# Shaping a minibinder against a STAS/SEC14 domain

The starting design was a 67-residue minibinder that laid two helices against a mostly helical face of its target, a STAS/SEC14 domain-containing protein from Pontibacterium.

Target: MALSSEFEEKDGYVIARISGVEALPNEYHEQVRLILAYCEATQCFNVLIDETEAHSCFTVKQEYELSSWLLSNPLMVKMKRIAWIGKQDKYERAKVFEGFTRIQDIDFHVFRRREGAERWLRGGSR

Starting design: RSRDDDDDDSEENRRRKKRKAREVREAFDALVAYVRKSGIEDPEEEEALMRAIRADASAALRKIAAN

The two are predicted to dock like this:
Amino acid sequence: MALSSEFEEKDGYVIARISGVEALPNEYHEQVRLILAYCEATQCFNVLIDETEAHSCFTVKQEYELSSWLLSNPLMVKMKRIAWIGKQDKYERAKVFEGFTRIQDIDFHVFRRREGAERWLRGGSR
Amino acid sequence: RSRDDDDDDSEENRRRKKRKAREVREAFDALVAYVRKSGIEDPEEEEALMRAIRADASAALRKIAAN
């Protein structure tokens, strides 16, 4: 199942719903480009990354390399609030990378439930 | 030559650098802990990844010290 995305514009944030299998780094790179392009087109840089329907096959090494690639991308400077939700078994890993993003002053946070994420993206507290 | 003004700026900058360095060490320590429990089957692959992570942490700390 190839990696795919669906976008929805909300009031003050966008949703990127990711589905399929995350197994190829080039598809991940393209997915990031699509998300950034949607933010540019809507002029909205508050984003919910919804990976609850995605299945990751990346190794830990690949995940580290992809995360380093993402955090070094100069277009990330435009991002404001980035919320992530995903499968329960990926939560601990996501929390580790939440800490890693502080090195680059990126406002990225991991949520257990969509409702909390959307409340934060609308301007609420974490 | 105002030594007091330079000292205040230097102290504020030193505190900023120290705080940032602590955050970097904590984030990379958490990443190392995650990698150790992740179940990588090949111990040499795990250690190579650990070395890469620690090298990146060292580079980040050097950049903070230089700024």

The binder's first helix set Val24, Ala27, Phe28, Leu31 and Tyr34 along a largely nonpolar strip that included target Tyr64, Val96, Phe100 and Ile103. At either end, binder Lys20 and Lys37 formed salt bridges with target Asp105 and Glu92, respectively. From the second helix, Leu49, Ile53 and Asp56 gathered around target Tyr64.

Each variant mutated the binder and was compared with its parent, the best design up to that point. All structures and outcomes here were computed predictions of the interface, not measurements.

## 1. p.Lys20Arg/p.Leu49Tyr

Lys20 had paired with target Asp105, while Leu49 lay against target Lys61 and Tyr64. The variant scored below the parent and could not be placed reliably. Since arginine retained the charge, the bulky tyrosine was a plausible cause, though neither mutation was tested alone.

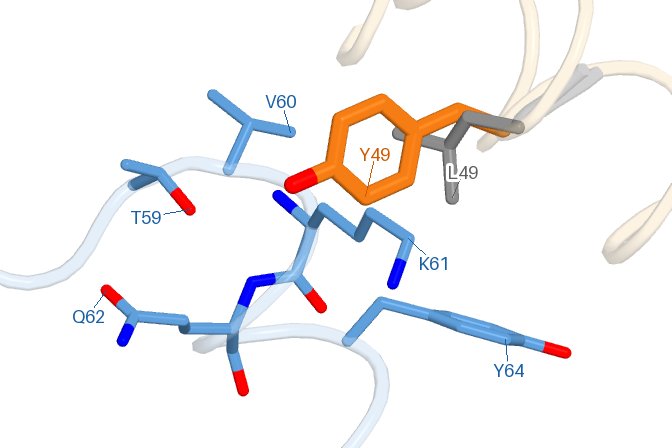
The p.Leu49Tyr mutation on the parent's pose near target Lys61 and Tyr64, with the old side chain gray, the new one orange and target residues blue. Here and below, any dashes link polar atoms that lie close in one sampled model; the text follows the consensus of the predictions, so the two can differ.

## 2. p.Phe28Leu/p.Leu49Ile

Phe28 had rested on target Phe100 and Ile103, and Leu49 on target Lys61 and Tyr64. Predicted affinity fell. Ile49 kept both partners and binder Ala60 reached target Ile103, but Leu28 only grazed that residue, suggesting that the aromatic ring was missed.

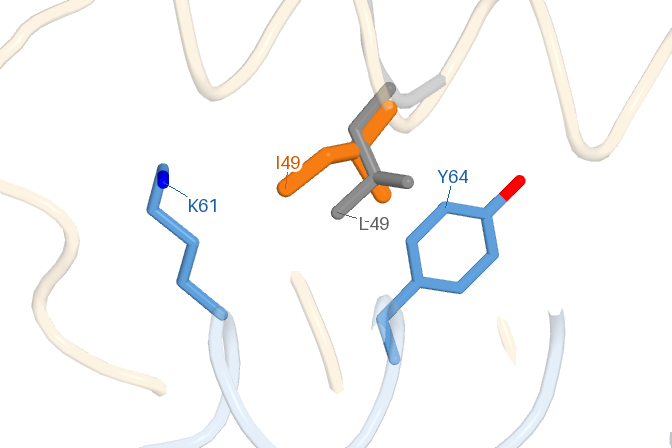
The p.Leu49Ile mutation beside target Lys61 and Tyr64, with the parent laid onto the new pose.

## 3. p.Leu31Met/p.Ala52Pro

Leu31 had nestled among target Tyr64, Val96 and Phe97, while Ala52 just brushed that tyrosine. The modelled interface deteriorated, and no dependable binding geometry emerged. Proline, lacking a backbone amide hydrogen, may have disrupted the second helix, though methionine could have contributed.

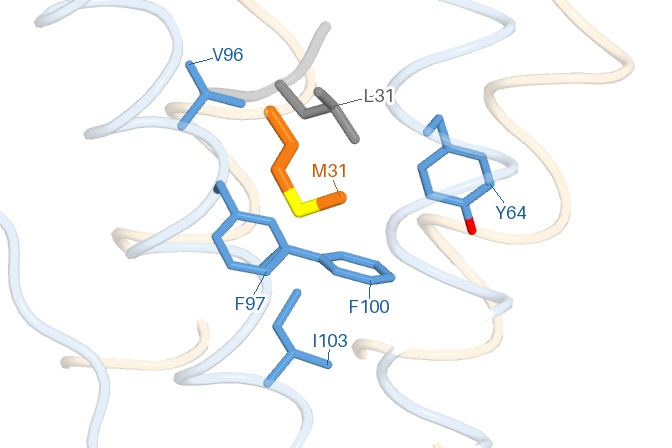
The p.Leu31Met mutation among target Tyr64, Val96 and Phe97.

## 4. p.Leu31Trp/p.Ile53Ala

Leu31 and Ile53 had both touched target Tyr64, with the leucine also meeting Val96 and Phe97. Predicted affinity rose, and both mutations were carried forward. Trp31 spanned target Val60, Tyr64, Val96 and Phe100, while Ala53 scarcely reached Tyr64. Binder Lys20 gained a hydrogen bond to the backbone of target Arg102, and binder Tyr34 one to target Glu63. The broad indole may have outweighed the lost isoleucine contact, but their effects were not separated.

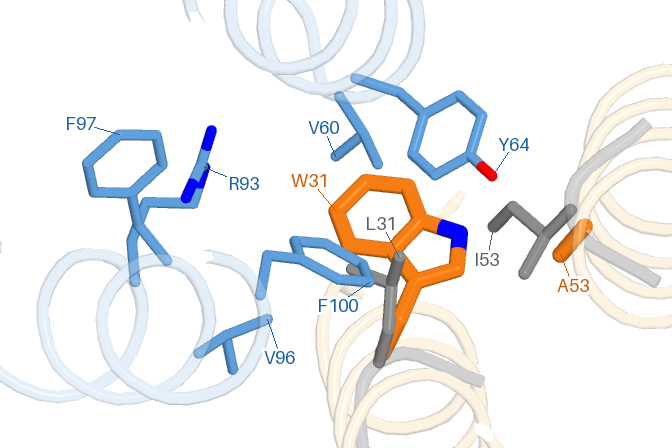
The p.Leu31Trp/p.Ile53Ala pair with target Val60, Tyr64, Val96 and Phe100.

## 5. p.Lys20Gly/p.Ala52Ser

Lys20 had engaged target Asp105 and the backbone of Arg102 and Ile103; Ala52 had skimmed target Tyr64. This pair scored far below the parent. Ser52 met that tyrosine, but Gly20 held no lasting contact, and binder Phe28 lost target Phe100. Exchanging a polar anchor for helix-weakening glycine was a likely cost.

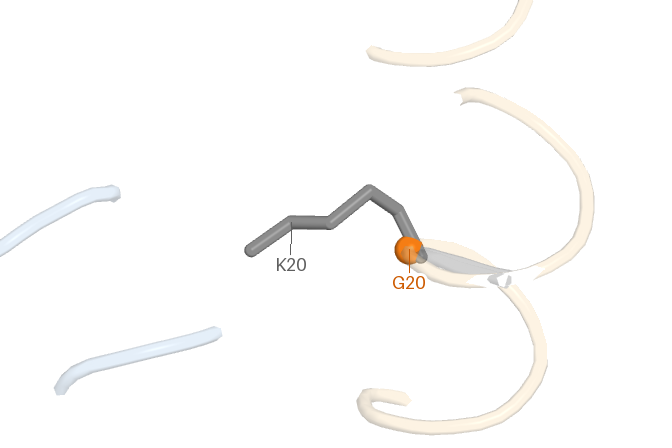
The p.Lys20Gly mutation, with the parent laid onto the new pose and no target residue close enough to draw.

## 6. p.Tyr34Thr

Tyr34 had hydrogen-bonded to target Glu63 and leaned on Glu92, Arg93 and Val96. Predicted affinity fell sharply, and the binder's placement became uncertain. Short, beta-branched threonine probably could not bridge those partners and suited the helix less well.

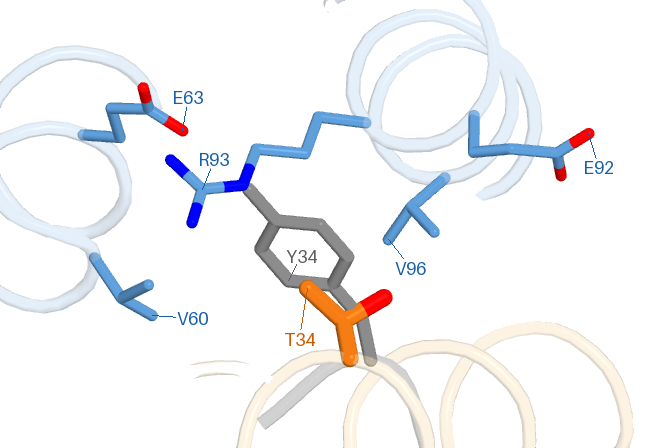
The p.Tyr34Thr mutation near target Glu63, Glu92, Arg93 and Val96.

## 7. p.Trp31Asn

Trp31 had covered target Val60, Tyr64, Val96 and Phe100. With asparagine, the modelled interface deteriorated severely. No trustworthy pose remained, presumably because a small polar side chain left this hydrophobic patch unfilled.

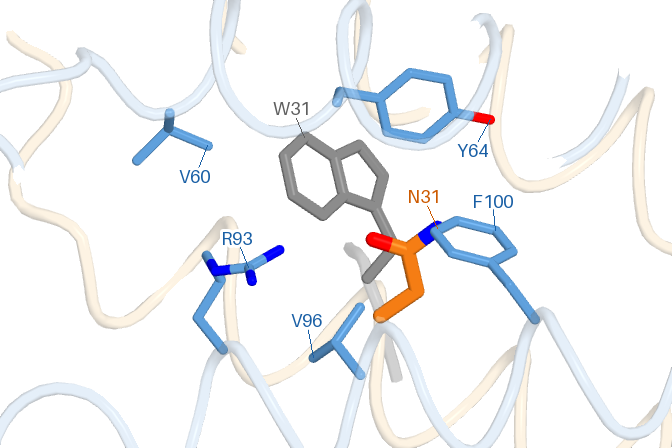
The p.Trp31Asn mutation amid target Val60, Tyr64, Val96 and Phe100.

## 8. p.Phe28Tyr

Phe28 had by now settled against target Tyr64 and Phe100. The variant scored above the parent and replaced it. Tyr28 kept the same partners, so the contacts did not explain the benefit of its hydroxyl.

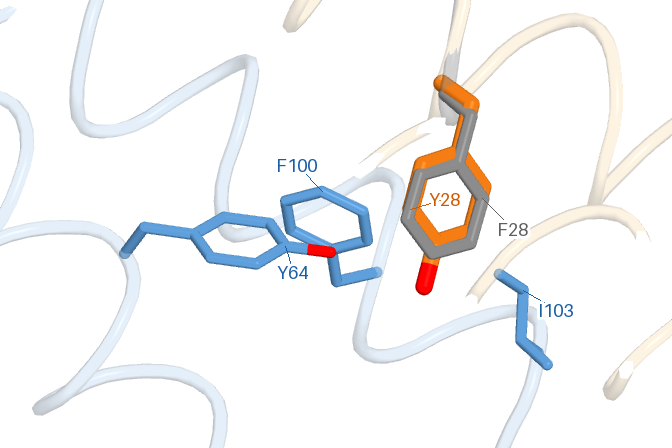
The p.Phe28Tyr mutation beside target Tyr64, Phe100 and Ile103.

## 9. p.Glu23Ser/p.Ala30Pro

Glu23 had lain against target Arg102, and Ala30 had grazed target Val96. A steep fall in predicted affinity followed. Both new residues made only glancing contacts, and binder Lys20 lost its hydrogen bonds to the target backbone. Proline may have distorted the main binding helix, although serine's share was unknown.

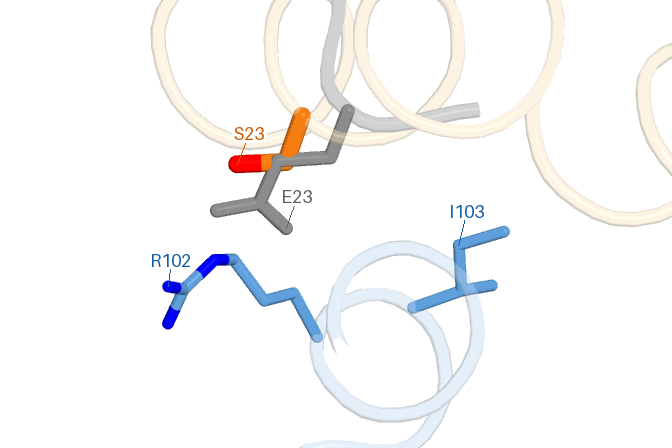
The p.Glu23Ser mutation near target Arg102 and Ile103.

## 10. p.Ala52Gln/p.Ala53Ile

Both alanines had only just reached target Tyr64. The modelled interface improved, making this the new parent. Gln52 and the restored Ile53 both pressed against that ring, binder Tyr28 added target Ile103, and binder Trp31 traded target Val60 for Glu63 and Ser67. Together, the longer side chains probably enclosed the target tyrosine more fully.

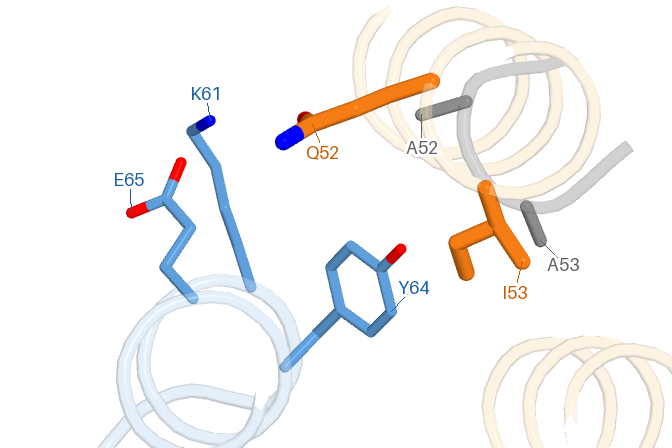
The p.Ala52Gln/p.Ala53Ile pair with target Lys61, Tyr64 and Glu65.

## 11. p.Val35Ile

Val35 had touched target Val60. Predicted affinity held roughly steady, and the parent stayed. Binder Ile35 and Ile40 both met that valine, while binder Gln52 lost target Tyr64, perhaps an even trade.

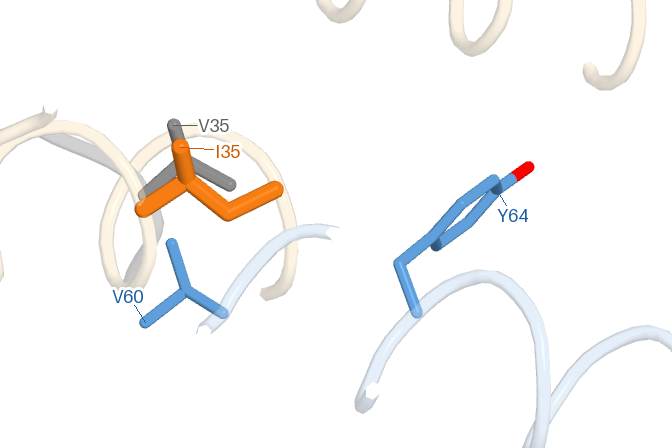
The p.Val35Ile mutation beside target Val60 and Tyr64.

## 12. p.Lys20His/p.Glu23Gln

Lys20 had bonded to target Arg102, Ile103 and Asp105, while Glu23 sat near that aspartate's like charge. The variant scored about level with the parent and was not kept. His20 retained only the backbone bond to target Ile103, and Gln23 brushed target Arg102. Relief of charge repulsion may have offset the lost salt bridge.

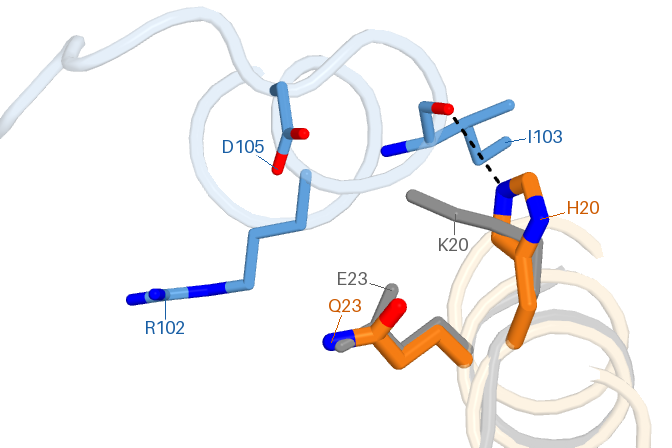
The p.Lys20His/p.Glu23Gln pair near target Arg102, Ile103 and Asp105.

## 13. p.Lys37Glu

Lys37 had formed a salt bridge with target Glu92. Reversing the charge left predicted affinity essentially unchanged, so lysine stayed. Glu37 found no stable partner, while binder Gln52 gained a hydrogen bond to target Lys61. The peripheral bridge was apparently dispensable.

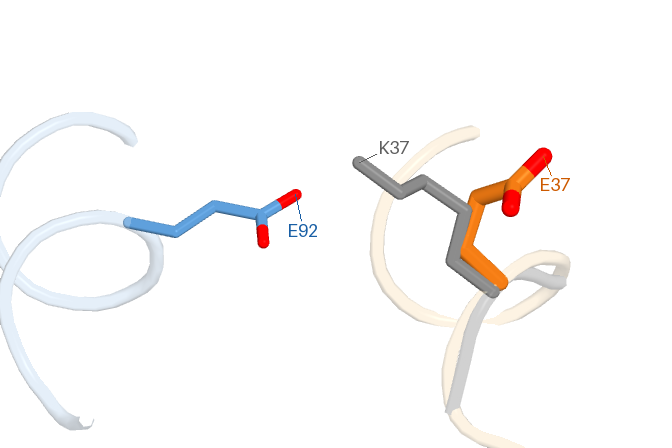
The p.Lys37Glu mutation with target Glu92.

## 14. p.Trp31Ser/p.Asp56Gln

Trp31 had contacted target Glu63, Tyr64, Ser67, Val96 and Phe100, and binder Asp56 had hydrogen-bonded to that tyrosine. The variant scored far below the parent, with no credible placement. This echoed the asparagine result at position 31, though Gln56 may have added to the loss.

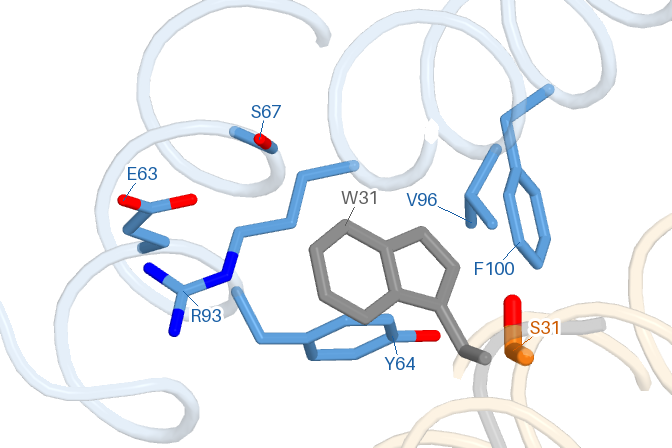
The p.Trp31Ser mutation among target Tyr64, Ser67, Val96 and Phe100.

## 15. p.Tyr34Gln/p.Leu49Asn

Tyr34 had reached target Val60, Glu63, Glu92, Arg93 and Val96; binder Leu49 had met target Val60 and Lys61. The modelled interface was about as good as before, and the parent remained. Gln34 hydrogen-bonded to target Glu92 and Arg93 and still touched Val96, while Asn49 kept target Lys61. Unlike threonine, glutamine seemed long enough to build substitute contacts.

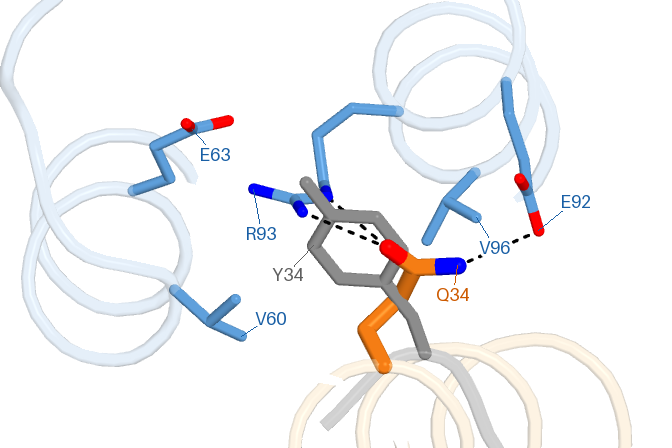
The p.Tyr34Gln mutation near target Glu92, Arg93 and Val96.

## 16. p.Trp31Phe/p.Gln52Leu

Trp31 had stretched from target Glu63 and Ser67 to Val96 and Phe100, sharing target Tyr64 with Gln52. Predicted affinity fell markedly. Phe31 kept the hydrophobic partners but missed target Glu63 and Ser67, while Leu52 still met the tyrosine. The smaller ring was a likely cause, though it was not isolated.

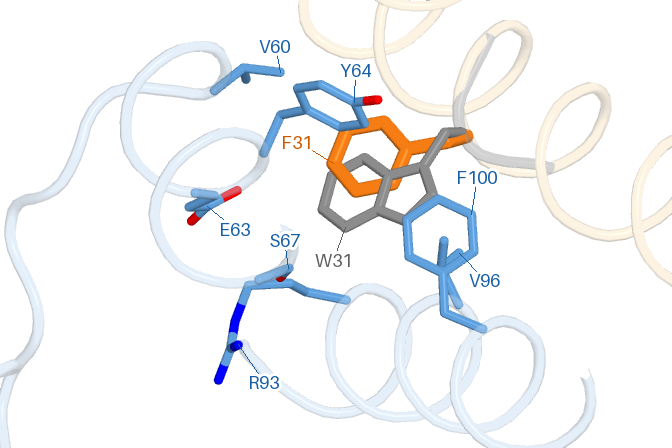
The p.Trp31Phe mutation amid target Glu63, Tyr64, Ser67 and Phe100.

## 17. p.Ala27Gly/p.Leu49Ile

Ala27 had sat against target Phe100 and Ile103, and Leu49 against target Val60 and Lys61. The variant scored much like the parent, which was retained. Gly27 only skimmed its partners and Ile49 kept just target Lys61; the contacts did not explain why this cost so little.

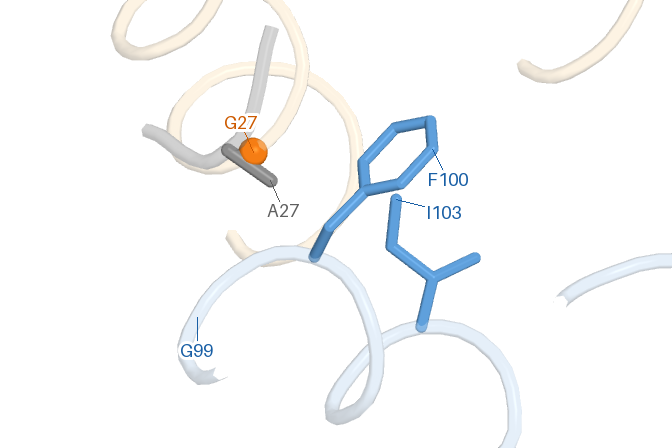
The p.Ala27Gly mutation beside target Gly99, Phe100 and Ile103.

## What the target asked of a binder

The best design was variant 10, carrying p.Phe28Tyr/p.Leu31Trp/p.Ala52Gln relative to the start. It scored far above the starting design, with a confidently predicted interface.

Final design: RSRDDDDDDSEENRRRKKRKAREVREAYDAWVAYVRKSGIEDPEEEEALMRQIRADASAALRKIAAN

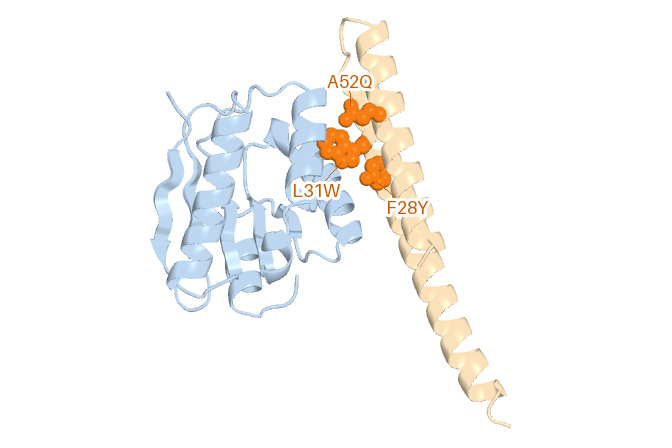
The final complex, with the target pale blue, the binder pale orange and the side chains changed from the start as orange spheres.

The predictions favored an aromatic core over target Tyr64, Val96, Phe100 and Ile103, with tryptophan at binder position 31 and tyrosine at 28. On the second helix, they preferred Gln52 and Ile53 together over alanines around target Tyr64, to which binder Asp56 also hydrogen-bonded. Binder position 34 appeared to need a long side chain capable of hydrogen bonding, and position 20 a donor that reached the backbone at target Ile103. Binder positions 27, 35, 37 and 49 tolerated some change.

The choices to avoid, by these predictions, were smaller residues at 31 and threonine at 34. Leucine at 28, glycine at 20 and proline within either helix also looked unfavorable, although each was seen only alongside another mutation.